Researcher: The target is a histidine kinase from Bacillota, with this sequence: MKVSINIISSELEEEVIFNVHNVQEKVTEAIELLTSSNEVIKHLLGRKEEKYYKVNVDEIFYIESIDRKVFIYTKTQTYEISEKLYVLEEQLASMDFIRISKSLLLNINKIHSFYPKLSGNLEALLTNNEKVIISRRYVANLKNKLGMRDSK

The starting design is a 94-residue minibinder: RKIYTQEAALEDGRSLVLKDYVEKDEDGDYWLYGELFLKENGKETYIEKRSVLVDVEGILKEQDAADQAAIFASRFFQAYARENGLELVPGSEN

In silico complex, binder last:
Amino acid sequence: MKVSINIISSELEEEVIFNVHNVQEKVTEAIELLTSSNEVIKHLLGRKEEKYYKVNVDEIFYIESIDRKVFIYTKTQTYEISEKLYVLEEQLASMDFIRISKSLLLNINKIHSFYPKLSGNLEALLTNNEKVIISRRYVANLKNKLGMRDSK
Amino acid sequence: RKIYTQEAALEDGRSLVLKDYVEKDEDGDYWLYGELFLKENGKETYIEKRSVLVDVEGILKEQDAADQAAIFASRFFQAYARENGLELVPGSEN
């Protein structure tokens, strides 16, 4: 597939044209990427001790559901957030967050290393030395997000 | 019924004990419950209970459930210690 890029004047409206024989899944995914991320979320509103804080998304390690409440974790702080985990999963999908279990949404930019378990689960060591378990059913999603796809 | 037990030492000479187990609710979802205790002079005093939703694939084998319980306990100990101004002894979890 040929790819070309034209840098145009800032006064002109940008466009992307797909010249394809048919619309394959790859093309659909590219359309979703280009049309779904016009709104970049840079921060979330977190609550701690009856105060609200503007939390930078880049500082979040993971988001967890505990006892029907949702918490966001930075290196040093924990905040409660009112959104449900599945809503945040959708909102942050373009921001390198992935679901790794029923209760946990992980920022992949905070992963230091992986350790495979015999069961097919992965243990991830985060850059703050915390560990999380990626359940086997979510491992393919993680590999796709990281670009770590096996060619067979 | 399998109950997992983890313990971590505090710098003040006491320890935290978590007793955790998996239960299925009436909707068919699996939950990991952890009951936290403060241990002093061999006596355990209940503090609180937490639960998280877990994937069945992560608990099908005993070792997988044990791994989930250990990580759950480590994070619970750290959260409790932080909120209460306590210090965990590094490397004391088992």

How does it sit on the target?

Modeller: The structures and effects on binding are all computed predictions, not measurements. The binder's fourth strand lies against target I66 and D67, and the following loop sets D55 among target S101, K102 and S135. On the binder's first helix, E57 pairs with target R137. Its second helix lays Q68 and I71 over target I133, flanked by salt bridges from binder D67 to target K117 and from binder R75 to target E64.

Researcher: Is E93→I expected to increase the binder's affinity for the target?

Modeller: No, a decrease is expected. E93 lies in a loop near the binder's C-terminus and has no lasting contact with the target. The mutant cannot be placed reliably, and the contacts don't explain why.

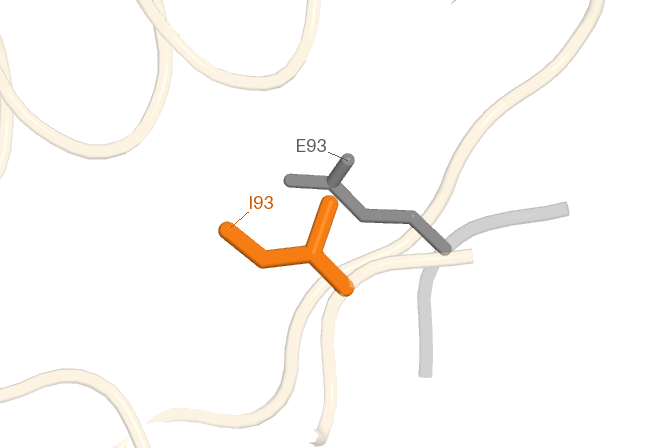
E93→I, with the old side chain gray and the new one orange; target residues, blue in the close-ups, are too distant to appear here. Here and below, any dashes link polar atoms that lie close in one sampled model; the text goes by what most predictions agree on, which may be fewer bonds.

Researcher: What's the effect of D64→T on binding?

Modeller: Negative, as predicted. On the second helix, D64 hydrogen-bonds to target S119 and N121, whereas the mutant has no dependable bound position. Threonine, branched and uncharged, may be a poor stand-in for the carboxylate.

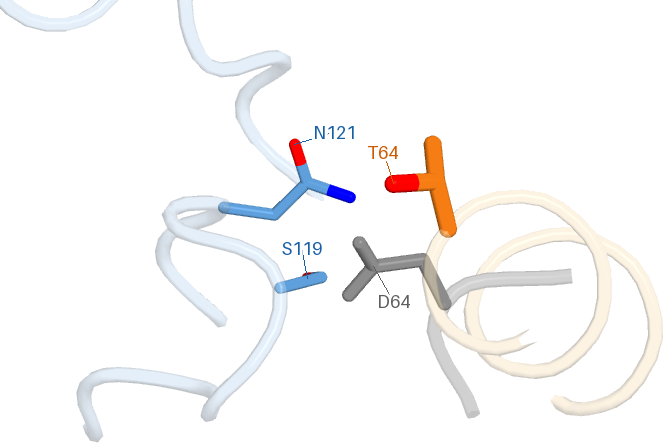
D64→T beside target S119 and N121.

Researcher: Does I71→A strengthen the binder's hold?

Modeller: Yes, predicted binding is far stronger, and this mutant becomes the incumbent, the design that further substitutions build on. Isoleucine rests against target K131 and I133, while alanine touches only I133. Binder D29 and D64 gain salt bridges to target K102 and R136 respectively, and binder D67 takes over from D64 in bonding to target S119. The smaller side chain probably lets the helix settle more comfortably against the target's strand.

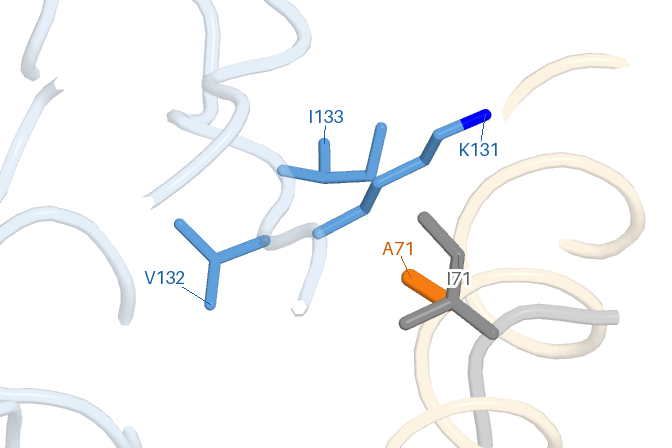
I71→A with target K131, V132 and I133.

Researcher: I need a binder at least as good as the incumbent. Does F72→Y clear that bar?

Modeller: No, it is predicted to fall short. Either ring on the second helix only grazes target E64, so the added hydroxyl gains no bond to the target. Binder V52 also loses contact with target I66, which may reflect a shift in the fourth strand.

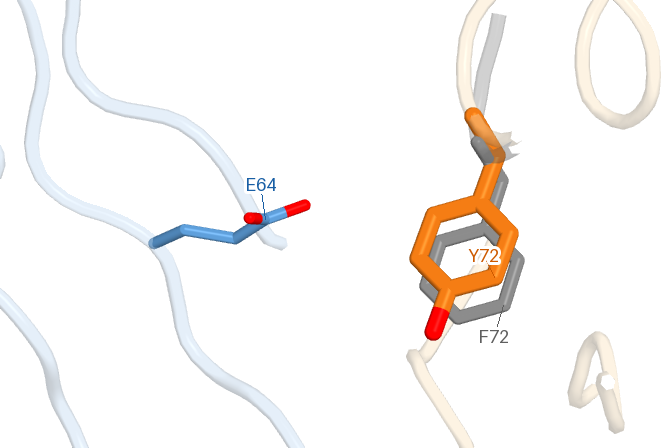
F72→Y near target E64.

Researcher: What is the net effect of altering the incumbent with A71→M?

Modeller: A large loss in predicted binding. Alanine sits against target I133, but with methionine no convincing complex emerges. The long side chain, though flexible, seems to need more room than this spot offers.

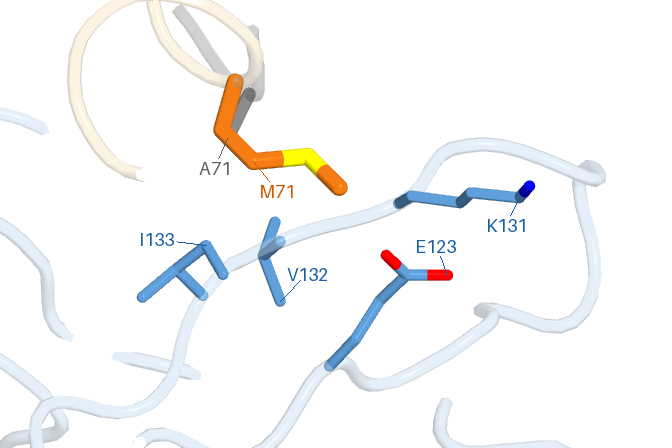
A71→M with target E123, K131, V132 and I133.

Researcher: Is D55→V expected to raise affinity?

Modeller: No, a large decrease is expected. In the incumbent, this loop aspartate hydrogen-bonds to target S135 and the backbone of target K102, and forms a salt bridge with target R137. Valine still touches K102 and S135 but makes none of those polar bonds, which likely accounts for the loss. Binder E57 also trades its salt bridge with target R136 for a backbone hydrogen bond.

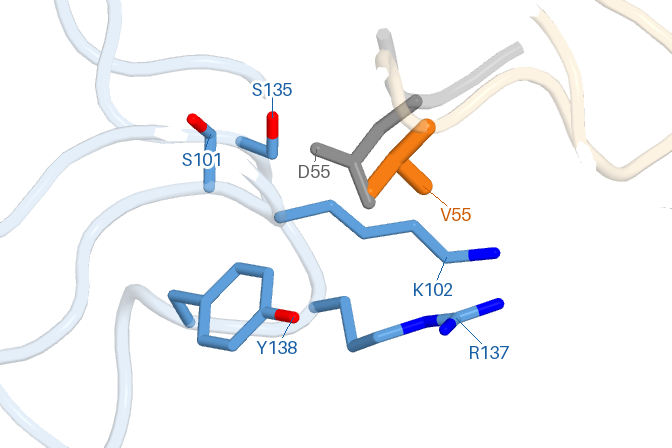
D55→V among target S101, K102, S135, R137 and Y138.

Researcher: What does A71→W do to binding?

Modeller: Negative, and strongly so in the prediction. Alanine's contact with target I133 gives way to an uncertain binding arrangement. The bulky indole presumably holds the helix off the target, consistent with isoleucine and methionine also faring far worse than alanine.

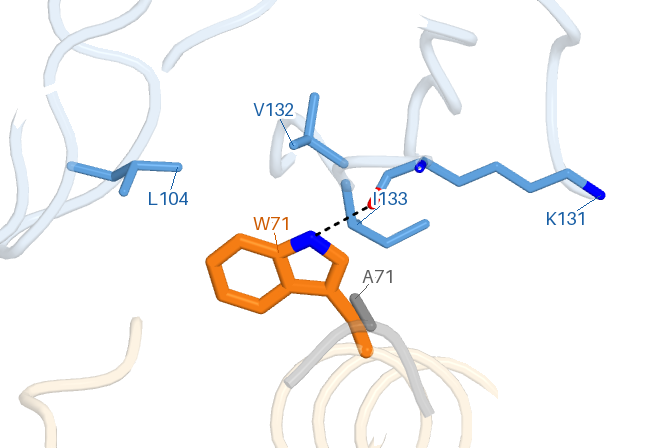
A71→W with target L104, K131, V132 and I133.

Researcher: Does S51→Q tighten the binder's grip?

Modeller: No, modelled binding gets weaker. On the fourth strand, S51 hydrogen-bonds to target D67 through both backbone and side chain. Glutamine keeps the backbone bonds, but its side chain merely leans on the aspartate. Serine's short hydroxyl appears better placed to meet that carboxylate.

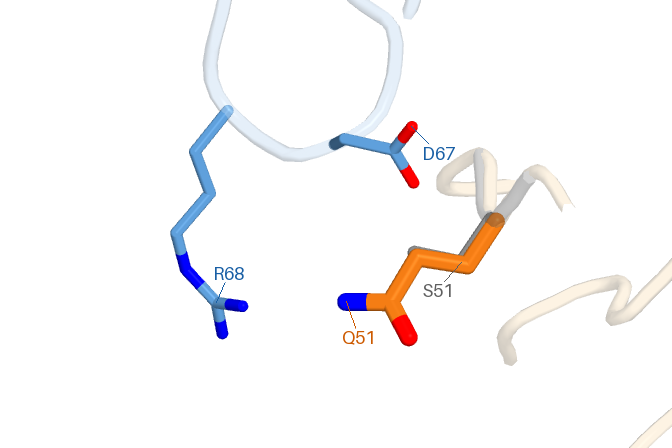
S51→Q beside target D67 and R68.

Researcher: Does the S51→Y mutant at least match the incumbent?

Modeller: No, it is predicted to fall far short. The backbone bonds survive and the ring lies against target D67 and R68, but serine's side-chain bond is gone, as is the salt bridge from binder D55 to target R137. Extra surface contact apparently cannot repay those losses.

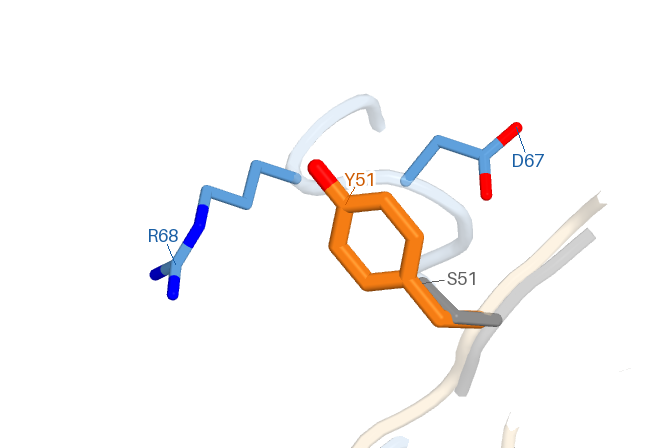
S51→Y beside target D67 and R68.

Researcher: What is the net effect of R82→H?

Modeller: A large computed loss in binding. From the second helix, R82 rests on target T76 and forms a salt bridge with target E130. With histidine, the binder's placement becomes uncertain. Being shorter and mostly neutral, histidine probably cannot sustain that charge pair.

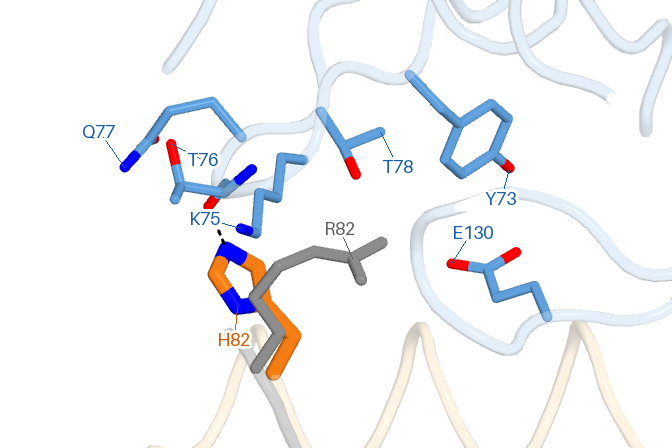
R82→H with target Y73, K75, T76, Q77, T78 and E130.

Researcher: Is G58→D expected to increase affinity?

Modeller: Yes, an increase is expected, and the substitution joins A71 in the incumbent. Glycine on the first helix makes no consistent contact, whereas aspartate hydrogen-bonds to target N121 and S135 and pairs with target R136. Binder D64 also regains its bond to target S119. These gains seem to outweigh the salt bridges lost between binder D29 and target K102, and between binder E57 and target R136.

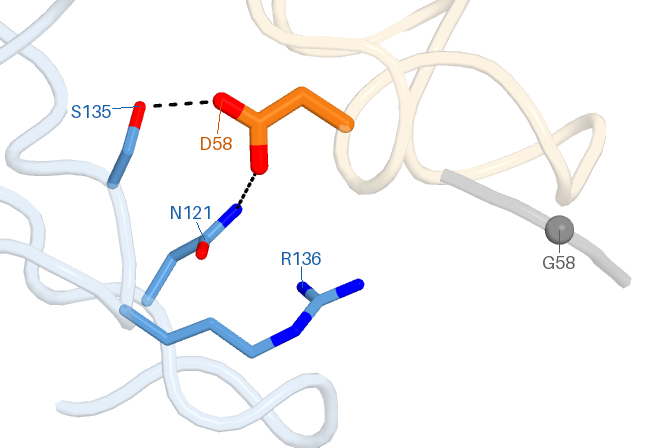
G58→D with target N121, S135 and R136, the old binder overlaid on the new pose.

Researcher: What's the effect of Q78→G?

Modeller: Positive, by prediction, so it too is carried forward. Glutamine on the second helix presses against target E130, which glycine hardly reaches. Binder A71 now also touches target V132, and binder S74 hydrogen-bonds to the backbone of target K131. Glycine usually destabilizes a helix, but removing the side chain here may allow a closer approach.

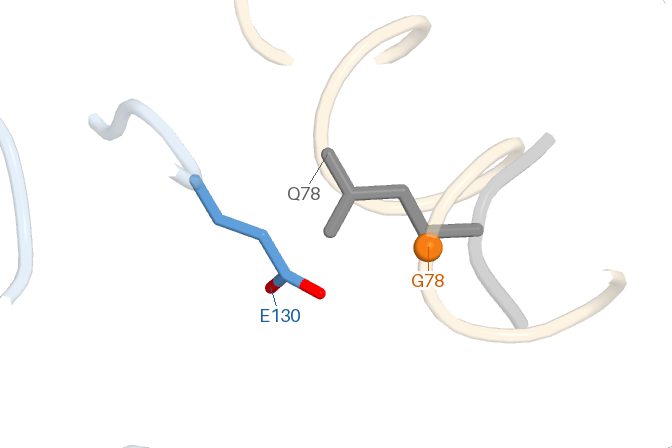
Q78→G near target E130.

Researcher: Does D29→T strengthen the hold on the target?

Modeller: No, predicted binding stays roughly where it was, and the incumbent keeps D29. This third-strand aspartate now only brushes target K102, and threonine has no persistent contact, so there is probably little at stake. Binder D64 loses its salt bridge to target R136 without evident cost.

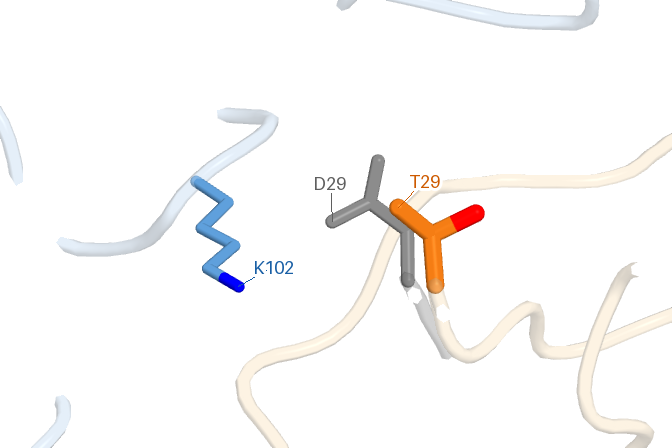
D29→T near target K102.

Researcher: Is the D64→E mutant at least as good as the incumbent?

Modeller: No, its predicted binding falls short. Glutamate preserves the salt bridge to target R136 but touches target S119 without aspartate's hydrogen bond. The extra methylene may misalign the carboxylate. New contacts from binder R50 to target Y73 and from binder R82 to target K75 don't appear to compensate.

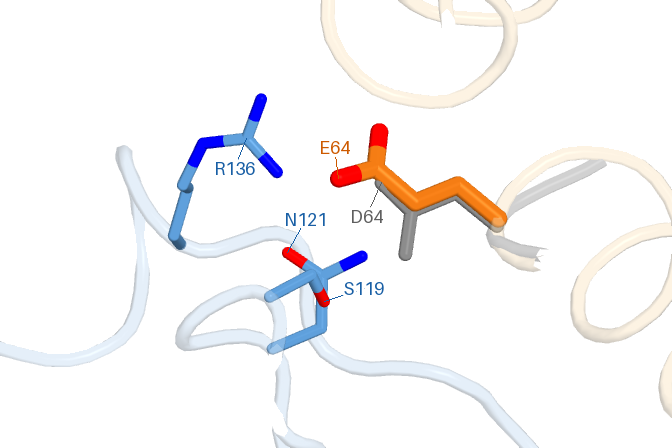
D64→E with target S119, N121 and R136.

Researcher: What is the net effect on binding of D64→N?

Modeller: A predicted net loss. Asparagine has aspartate's size without its charge; it only skims target S119 and forms no salt bridge with target R136. That arginine also loses its backbone hydrogen bond with binder E57 and its salt bridge with binder D58. Taken with threonine and glutamate, this suggests that both length and charge matter here.

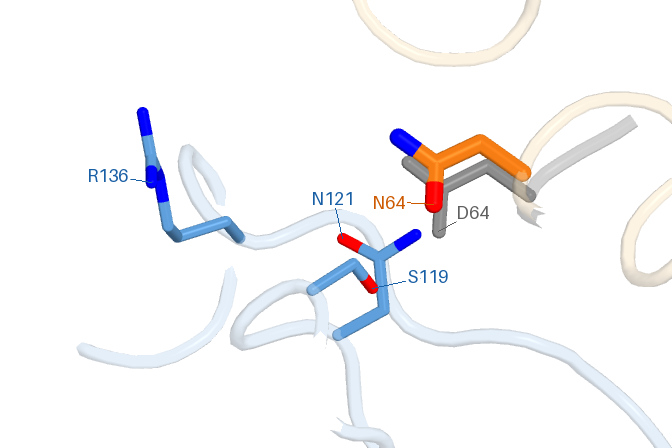
D64→N with target S119, N121 and R136.

Researcher: Which design comes out best overall?

Modeller: The one carrying I71→A + G58→D + Q78→G, which has a confidently modelled interface and is predicted to bind far better than the start: RKIYTQEAALEDGRSLVLKDYVEKDEDGDYWLYGELFLKENGKETYIEKRSVLVDVEDILKEQDAADQAAAFASRFFGAYARENGLELVPGSEN

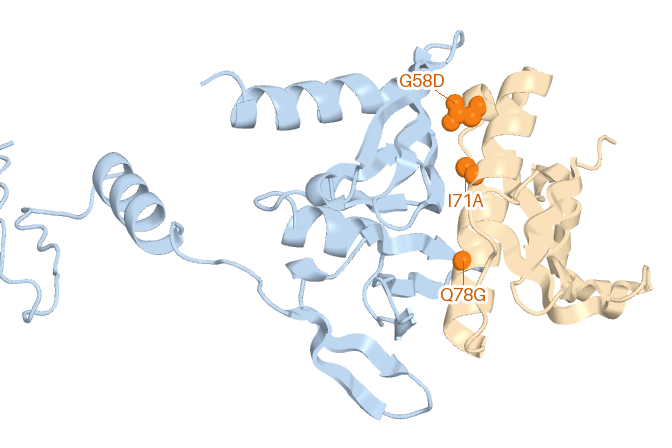
The final complex, with the target pale blue, the binder pale orange and I71→A + G58→D + Q78→G marked by orange spheres.

Researcher: So what does this target want from a binder?

Modeller: The predictions favor small residues where the second helix crosses target E130 to I133: alanine at binder position 71 and glycine at 78. They favor aspartates at binder positions 55, 58 and 64, facing the polar, basic patch around target S119, N121, S135, R136 and R137. They also favor serine at binder position 51, bonding to target D67, and arginine at 82, reaching target E130. Salt bridges from binder D25, R75 and E83 to target R68, E64 and K48 respectively add to the modelled interface, though no mutant tests them.

On the binder, the predictions argue against bulk at 71, large replacements for S51, a hydrophobic residue at 55, a shorter and less basic one at 82, and changes of length or charge at 64. Even F72→Y and E93→I are disfavored, so scant contact with the target does not make a position free to change.